User: Which surface of its target does this nanobody cover? The target is a DUF1971 domain-containing protein from Qipengyuania mesophila.

Target sequence: MNAARLETYRTIGPFDERTLPQGLLKEHRLKAGCWGRLDMIAGEVLLVWDDGNGAPVRLGEGDIAVIPPARPHHLEPQCAFSLSIAFQHQF

Starting nanobody: QVQLQESGGGLVQAGGSLRLSCAASGNISGIVRMGWYRQAPGKEREFVAGIEGGDTSFADSVKGRFTISRDNAKNTVYLQMNSLKPEDTAVYYCAAFDLEEMEWYWGQGTQVTVSS

Predicted complex (target, then binder):
């Protein structure tokens, strides 16, 4: 899938350790056809792939990660943090 | 598709207490987190308190004065506000997060006014 063909339809956050839904810290996945774009504002989290494929992605201030549809994952905060999440679809 | 109904707001003197309630209805099966935000005139909406799976969190400005609890049978969350200060004056909004839809739902808000 080509990232240039994605359009944001919802943004949630910003979140910190007090406001981030704890369900995102446990294995979950996005619906088919839904990409997530994680924008790190401050601090550090790990994006962990729960399908056994690929190393954890370390995300610090200013980093961006794209989460493909249906891929099991979770977040592991490493310190106090702030982040936003955009949800995208292919158009 | 999720409705949140706040109640319990009003006028109270500094040092007093109020208890806010928020009842959730509709398609609530995906709701994993509920909480309270507030917005004073001319200010950004700010986090007050949240509850998810028995775990609670609070803004620093209210910690030790406010508590939050949930009645799962009634799908209702409560904010107990003690030792109220004039700076607590705001519209208080109930919020709920649906993990399946990745979406926040908001109530209409209830006014809390703390006079000196």
């Amino acid at each position: 899938m080509n990232a240039a063909r994605l359009e944001t339809y919802r943004t949630i956050g910003p979140f910190d350790e007090r406001t981030l839904p704890q369900g995102l810290l446990k294995e979950h996945r996005l619906k088919a056809g839904c990409w997530g774009r994680l924008d790190m504002i401050a601090g550090e989290v790990l994006l962990v792939w729960d399908d056994g494929n690929g190393a954890p992605v370390r995300l610090g201030e200013g980093d961006i990660a794209v989460i493909p549809p249906a891929r099991p994952h979770h977040l592991e905060p490493q310190c106090a943090f702030s982040l936003s999440i955009a949800f995208q679809h292919q158009f | 598709q999720v409705q949140l109904q706040e109640s319990g707001g009003g006028l109270v003197q500094a040092g007093g207490s109020l208890r806010l309630s928020c009842a959730a209805s509709g398609n609530i099966s995906g709701i994993v987190r509920m909480g309270w935000y507030r917005q004073a005139p001319g200010k950004e909406r700010e986090f007050v308190a949240g509850i998810e799976g028995g775990d609670t969190s609070f803004a620093d400005s209210v910690k030790g004065r406010f508590t939050i609890s949930r009645d799962n049978a009634k799908n209702t969350v409560y904010l107990q506000m003690n030792s109220l200060k004039p700076e607590d004056t705001a519209v208080y909004y109930c919020a709920a997060f649906d993990l399946e839809e990745m979406e926040w739902y908001w109530g209409q808000g209830t006014q809390v006014t703390v006079s000196s």

Model: It covers a loop and short helix running from the target's Phe15 to Leu24, plus nearby Arg10, Ile12, Leu30, Lys31 and Phe87. CDR1, CDR2 and framework Phe47 meet the loop and helix, while CDR3 extends over nonpolar side chains to Arg10 and Lys31. Numbering is sequential along each chain, not an antibody scheme. All structures and binding effects here are computed estimates, untested by experiment.

User: With the starting nanobody as the reference, what do Phe97 to Trp and Glu103 to Gln do in CDR3?

Model: Predicted binding is weaker. Trp97 meets the target's Ile12 and Pro21 just as Phe did. Gln103 still lies against the target's Arg10 but, being neutral, loses the salt bridge. Either that loss or the bulkier ring could be responsible.

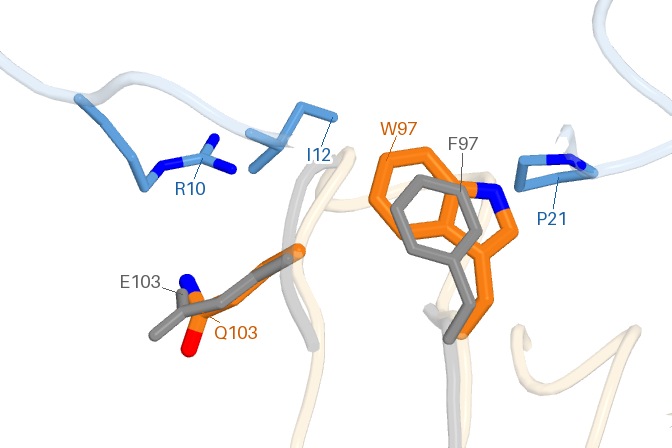
Phe97 to Trp and Glu103 to Gln near the target's Arg10, Ile12 and Pro21, with old side chains gray, new ones orange and target residues blue. These views use one predicted model apiece and draw its polar contacts as dashes; the text goes by what most predictions agree on, which may be fewer bonds.

User: How about Phe58 to Lys in CDR2 with Met102 to Tyr in CDR3?

Model: This design comes out far behind in the prediction. Position 58 only grazes the target's Arg18 either way. Met102 nestles among the target's Leu24, Leu30 and Phe87, whereas Tyr misses Leu24, perhaps because a rigid ring adapts less well. Elsewhere, the nanobody's Glu100 gains a backbone hydrogen bond with target Lys31, and its Asp55 leaves target Gln22.

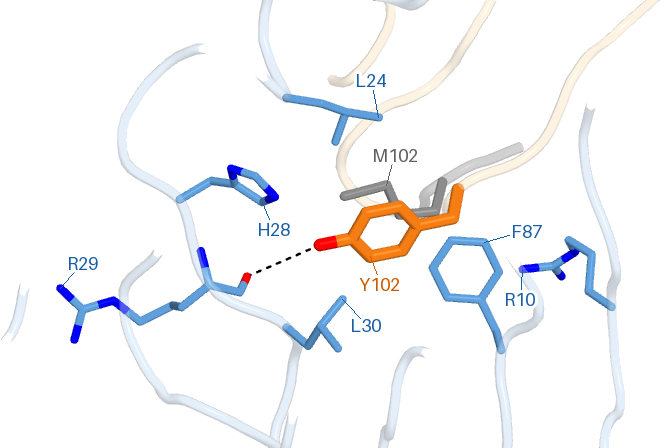
Met102 to Tyr near the target's Leu24, Leu30 and Phe87.

User: And Glu52 to Asn in CDR2 with Glu103 to Tyr?

Model: The predicted effect is strongly negative, with no reliable placement of the nanobody. In the reference, Glu52 rests against the target's Pro21 and Gln22 and hydrogen-bonds to the backbone of Gln22 and Gly23. Asn is shorter and neutral, and Tyr103 cannot form a salt bridge with target Arg10, so both may contribute.

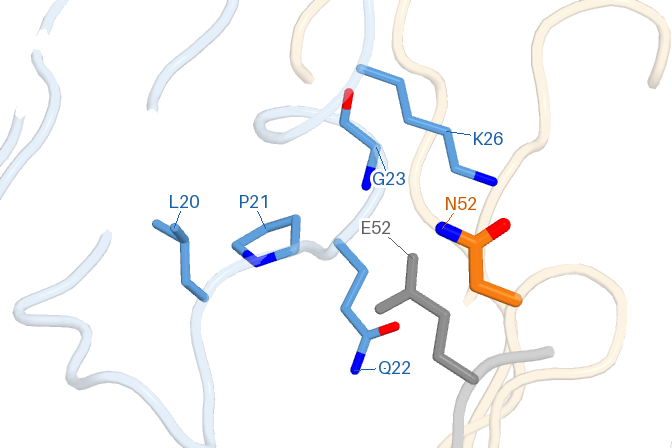
Glu52 to Asn beside the target's Pro21, Gln22 and Gly23.

User: What about Ala59 to Tyr in CDR2 and Phe97 to Glu?

Model: They are expected to hurt badly. Tyr59 makes fuller contact with the target's Arg18, but Glu97 trades nonpolar contact with Ile12 and Pro21 for a hydrogen bond to the target's Gly23 backbone. The nanobody shifts: its Arg33 loses its hold on target Arg18 and Thr19, and its Glu44 approaches the like-charged target Asp16. A carboxylate probably suits that greasy spot poorly.

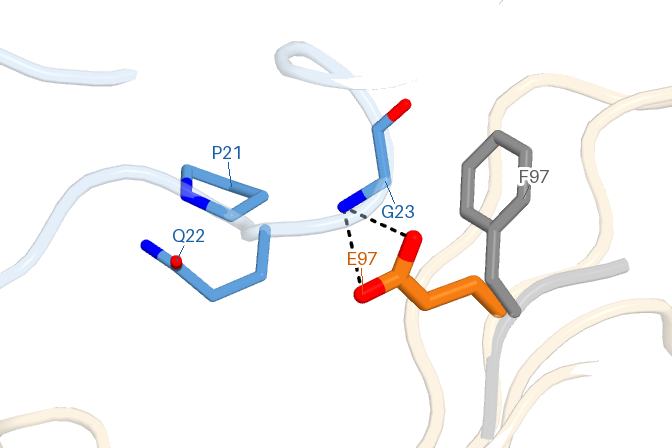
Phe97 to Glu near the target's Pro21, Gln22 and Gly23, with the old binder laid onto the new pose.

User: What happens with Arg33 to Asn in CDR1 and Asp55 to Asn in CDR2?

Model: Predicted binding is much weaker, and the complex is too uncertain to read. Arg33 ordinarily lies along the target's Thr19 and Pro21 and hydrogen-bonds to the Arg18 backbone, a reach Asn probably lacks. Asp55, which touches target Gln22, loses its charge too, so the cause is unresolved.

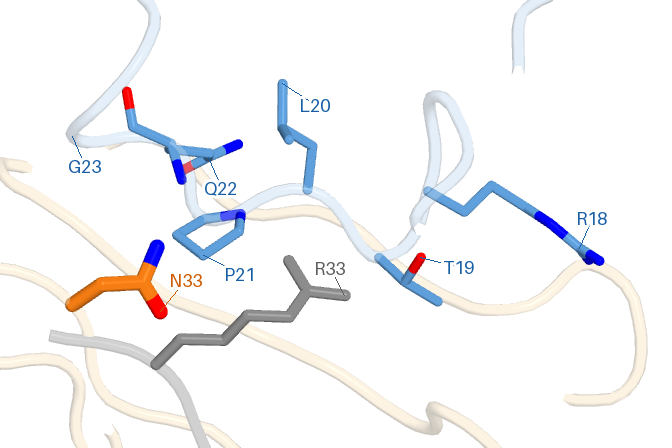
Arg33 to Asn near the target's Arg18, Thr19 and Pro21.

User: Suppose Glu52 to Asn is paired with Asp55 to Ser?

Model: That falls far behind in the prediction, without a dependable binding mode. Both original acids contact the target's Gln22. Backbone NH groups at the start of a helix welcome a carboxylate, which may explain what Glu52 offers, though Ser55 could share the blame.

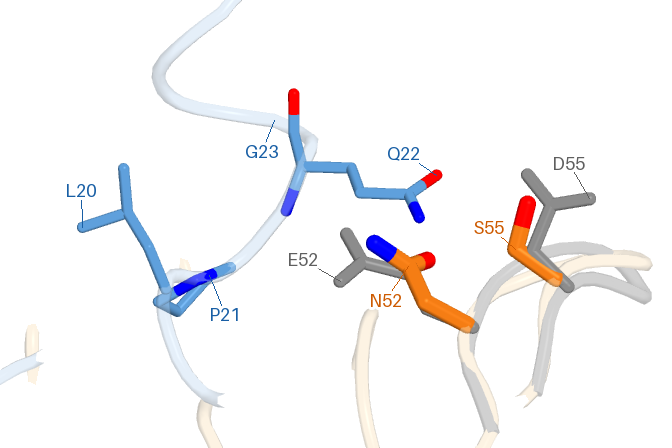
Glu52 to Asn and Asp55 to Ser near the target's Pro21, Gln22 and Gly23, with the variant laid onto the earlier pose.

User: How do Gly53 to Asp in CDR2 and Glu101 to Asp in CDR3 fare?

Model: The predicted effect is positive, and this becomes the reference. Gly53 has no steady contact, whereas Asp forms a salt bridge with the target's Lys26. The shorter Asp101 keeps its backbone hydrogen bond with target Arg10 but loses the Lys31 salt bridge in this model. The nanobody's Trp104 also gains contact with target Pro21. The new charge pair may help, but neither mutation is tested alone.

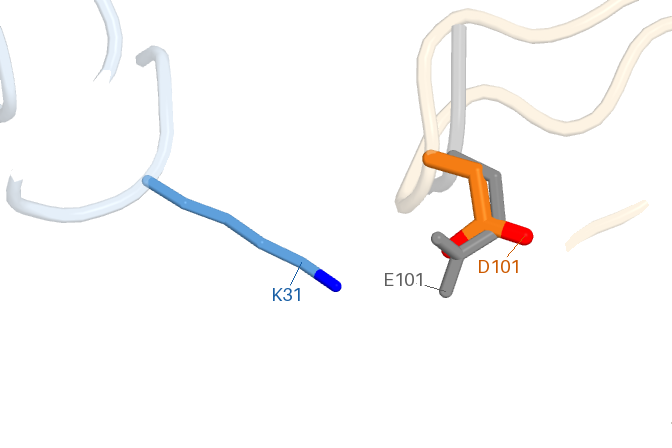
Glu101 to Asp near the target's Lys31.

User: What does Trp104 to Val do in CDR3?

Model: It is expected to hurt. Trp spans the target's Ile12, Phe15 and Pro21, while Val reaches only Ile12. The small branched side chain apparently covers too little of this nonpolar patch.

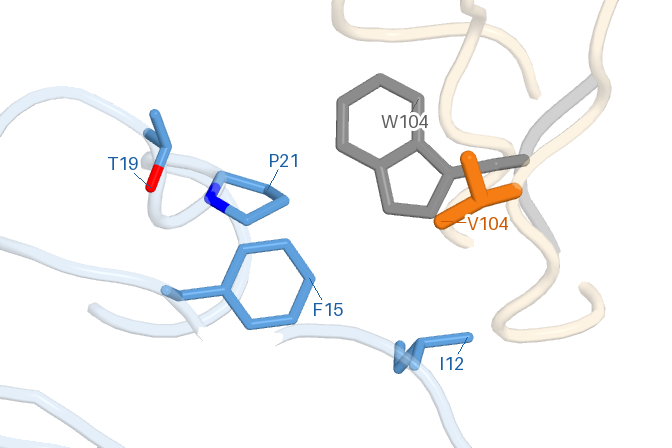
Trp104 to Val near the target's Ile12, Phe15 and Pro21.

User: And Val32 to Ile in CDR1?

Model: Predicted binding is stronger, so Ile32 joins the reference. Val has no consistent target contact, and the slightly longer Ile brushes the target's Pro21 and Gly23. Meanwhile, the nanobody's Phe97 loses target Ile12 and its Leu99 loses target Gly23. The gain belongs to this mutation, but the contacts do not clearly explain it.

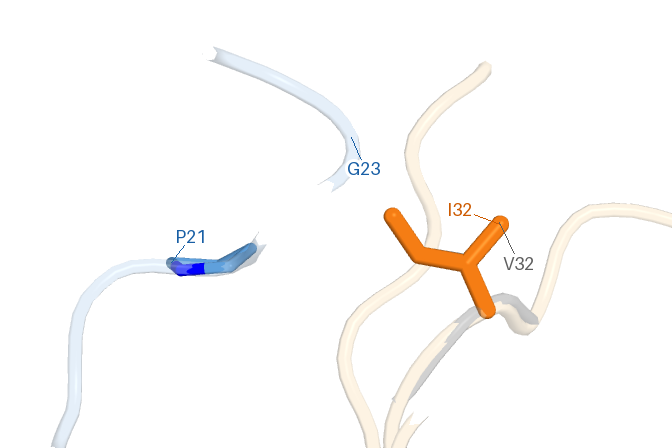
Val32 to Ile beside the target's Pro21 and Gly23.

User: What about Glu52 to Ser with Met102 to Leu?

Model: The prediction puts this far behind and leaves its position on the target uncertain. Ser is probably too short for Glu52's hydrogen bonds to the target's helix. Branched Leu may also fit differently where Met102 now meets the target's Leu24, His28, Leu30 and Phe87, but its separate effect is unknown.

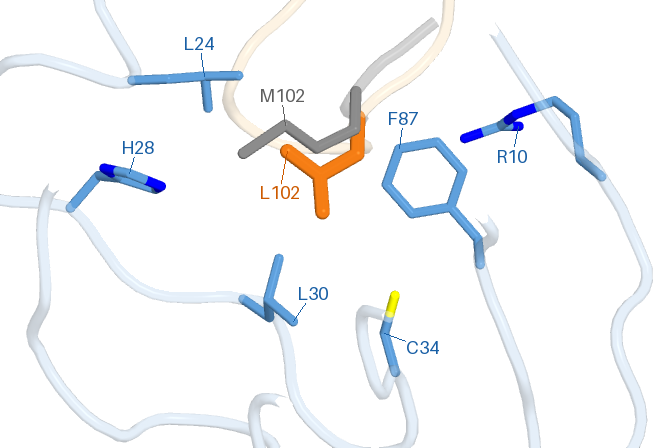
Met102 to Leu near the target's Leu24, His28, Leu30 and Phe87.

User: How about Ile32 to Tyr with Leu99 to Glu in CDR3?

Model: The predicted effect is sharply negative, and no trustworthy arrangement emerges. Ile32 only skims the target's Pro21 and Gly23, as Leu99 does Leu24. Tyr might crowd the helix, or Glu might bring charge too near a nonpolar surface.

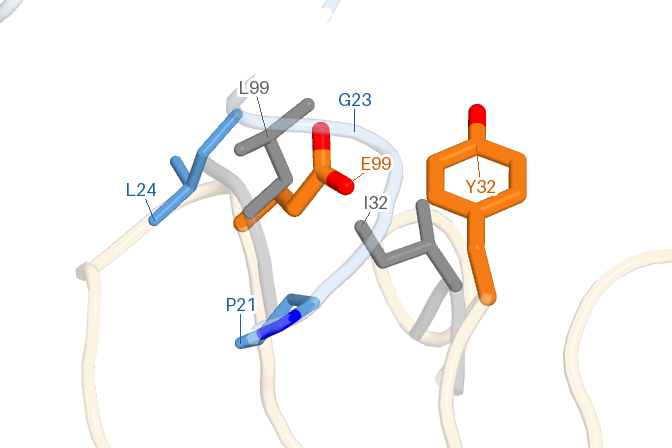
Leu99 to Glu and Ile32 to Tyr near the target's Pro21, Gly23 and Leu24, with the variant laid onto the earlier pose.

User: What comes of Asp101 to Tyr and Trp104 to Phe?

Model: Predicted binding is about unchanged, so the reference stays. Tyr101 retains the backbone hydrogen bond with the target's Arg10 and leans against Lys31, which gains a salt bridge with the nanobody's Glu100. Phe104 holds the target's Ile12 and Phe15 but misses Pro21. Small gains and losses may cancel.

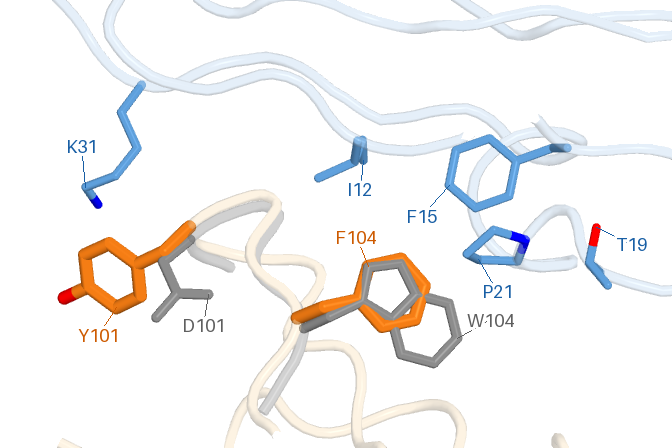
Trp104 to Phe and Asp101 to Tyr near the target's Ile12, Phe15, Pro21 and Lys31.

User: And Trp104 to Phe with Ser57 to Tyr in CDR2?

Model: This design comes out ahead in the prediction and becomes the reference. Tyr57 gives up Ser's hydrogen bond to the target's Arg18 backbone but still lies against that residue, and aromatic rings often pair well with arginine. Here Phe104 reaches the target's Ile12, Phe15 and Pro21, as Trp does. Tyr57 is a plausible source of the gain, though it is not isolated.

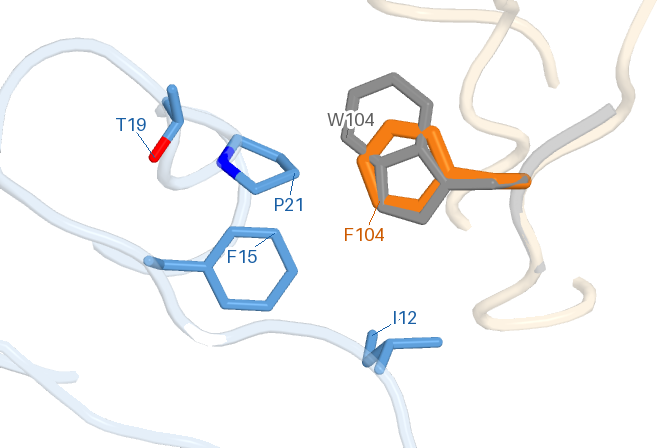
Trp104 to Phe near the target's Ile12, Phe15 and Pro21.

User: What does Glu52 to Tyr do alone?

Model: It is expected to hurt greatly, and the model cannot settle on a pose. A bulky neutral ring replaces the carboxylate that bonds to the target's Gln22 and Gly23 backbone. This isolates position 52 and suggests, together with the Asn and Ser designs, that both Glu's reach and its charge matter.

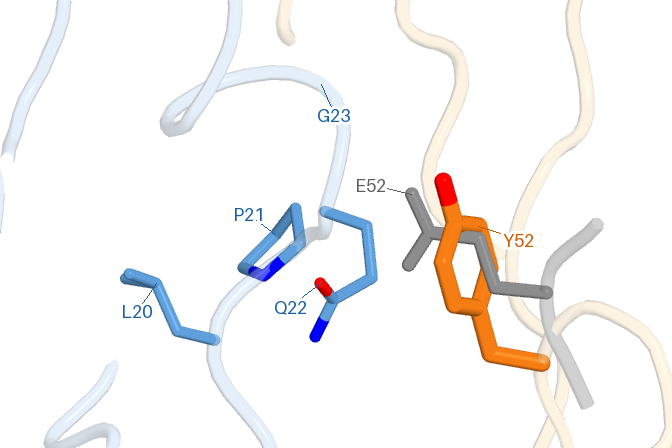
Glu52 to Tyr beside the target's Pro21, Gln22 and Gly23.

User: How do Ala59 to Val and Phe97 to Ser compare?

Model: Predicted binding is far weaker, with no credible docking geometry. Ala59 is only in slight contact with the target's Arg18, while Phe97 covers Pro21. Small polar Ser would probably leave a gap there, although Val59 could also interfere.

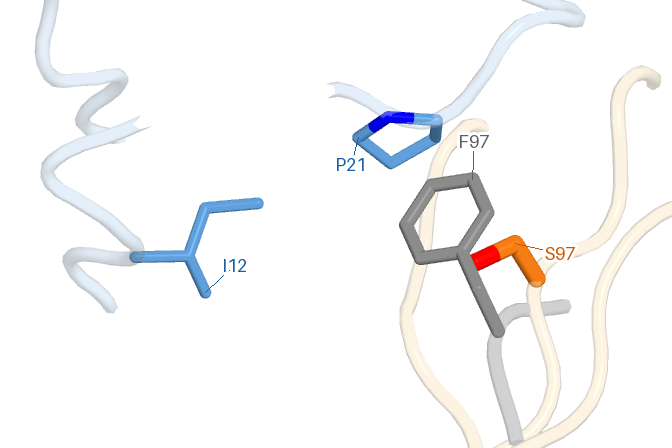
Phe97 to Ser near the target's Ile12 and Pro21.

User: What about Glu52 to Tyr with Phe58 to Arg?

Model: The pair lands far behind in the prediction, again with uncertain placement. Position 58 is peripheral, just grazing the target's Arg18. Tyr52 alone already has this effect, so Arg58 offers no evident rescue.

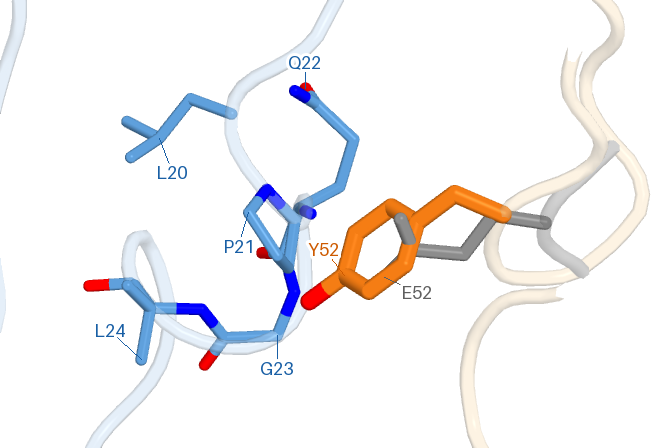
Glu52 to Tyr near the target's Pro21, Gln22 and Gly23, with the variant laid onto the earlier pose.

User: And Glu100 to Asp with Asp101 to Trp in CDR3?

Model: The predicted effect is roughly neutral, and the reference stands. Either acid at 100 only brushes the target's Lys31. Asp101 does form a salt bridge with Lys31 in this reference, and Trp replaces it with side-chain packing. The backbone hydrogen bond with target Arg10 survives, which may explain the tolerance.

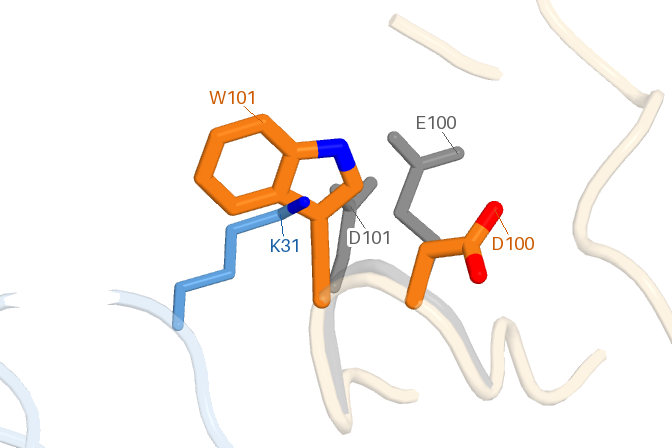
Asp101 to Trp and Glu100 to Asp near the target's Lys31.

User: Which design is best overall, and what does this target want?

Model: The best carries Val32 to Ile, Gly53 to Asp, Ser57 to Tyr, Glu101 to Asp and Trp104 to Phe. Its predicted binding is much stronger than the starting nanobody's, with a confidently modeled interface.

Final nanobody: QVQLQESGGGLVQAGGSLRLSCAASGNISGIIRMGWYRQAPGKEREFVAGIEDGDTYFADSVKGRFTISRDNAKNTVYLQMNSLKPEDTAVYYCAAFDLEDMEFYWGQGTQVTVSS

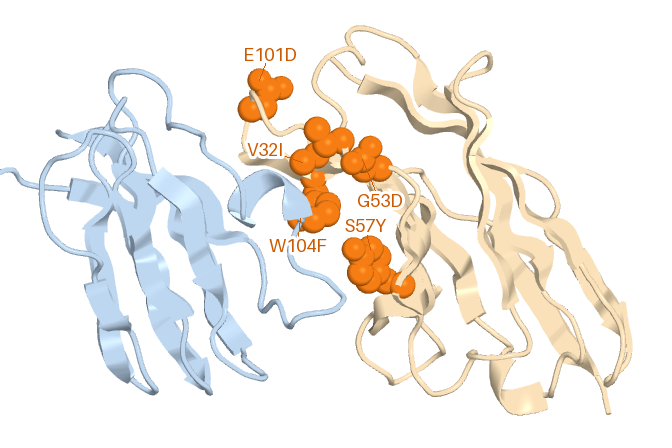
The final complex, with the target pale blue, the nanobody pale orange and side chains that differ from the start as orange spheres.

The predictions favor Glu52 against the backbone of the target's Gln22 and Gly23, and an aromatic side chain at 104 across the target's Ile12, Phe15 and Pro21. On evidence from paired mutations, they also favor long Arg33 along the target's Arg18 to Pro21, nonpolar Phe97 over Pro21, and flexible Met102 among Leu24, Leu30 and Phe87.

At the edges, the nanobody's Ile32 is favored over Val, while Tyr57 and Glu103 are reasonable partners for the target's Arg18 and Arg10. Asp53 arrives with a predicted gain, though its salt bridge to target Lys26 is not among the final contacts. Position 101 accepts acidic or aromatic side chains, with its backbone bonded to target Arg10.

The predictions argue against replacing Glu52 with Asn, Ser or Tyr and against shrinking 104 to Val. Less directly, they discourage a small or charged residue at 97, a short one at 33, and Tyr at 32 or 102.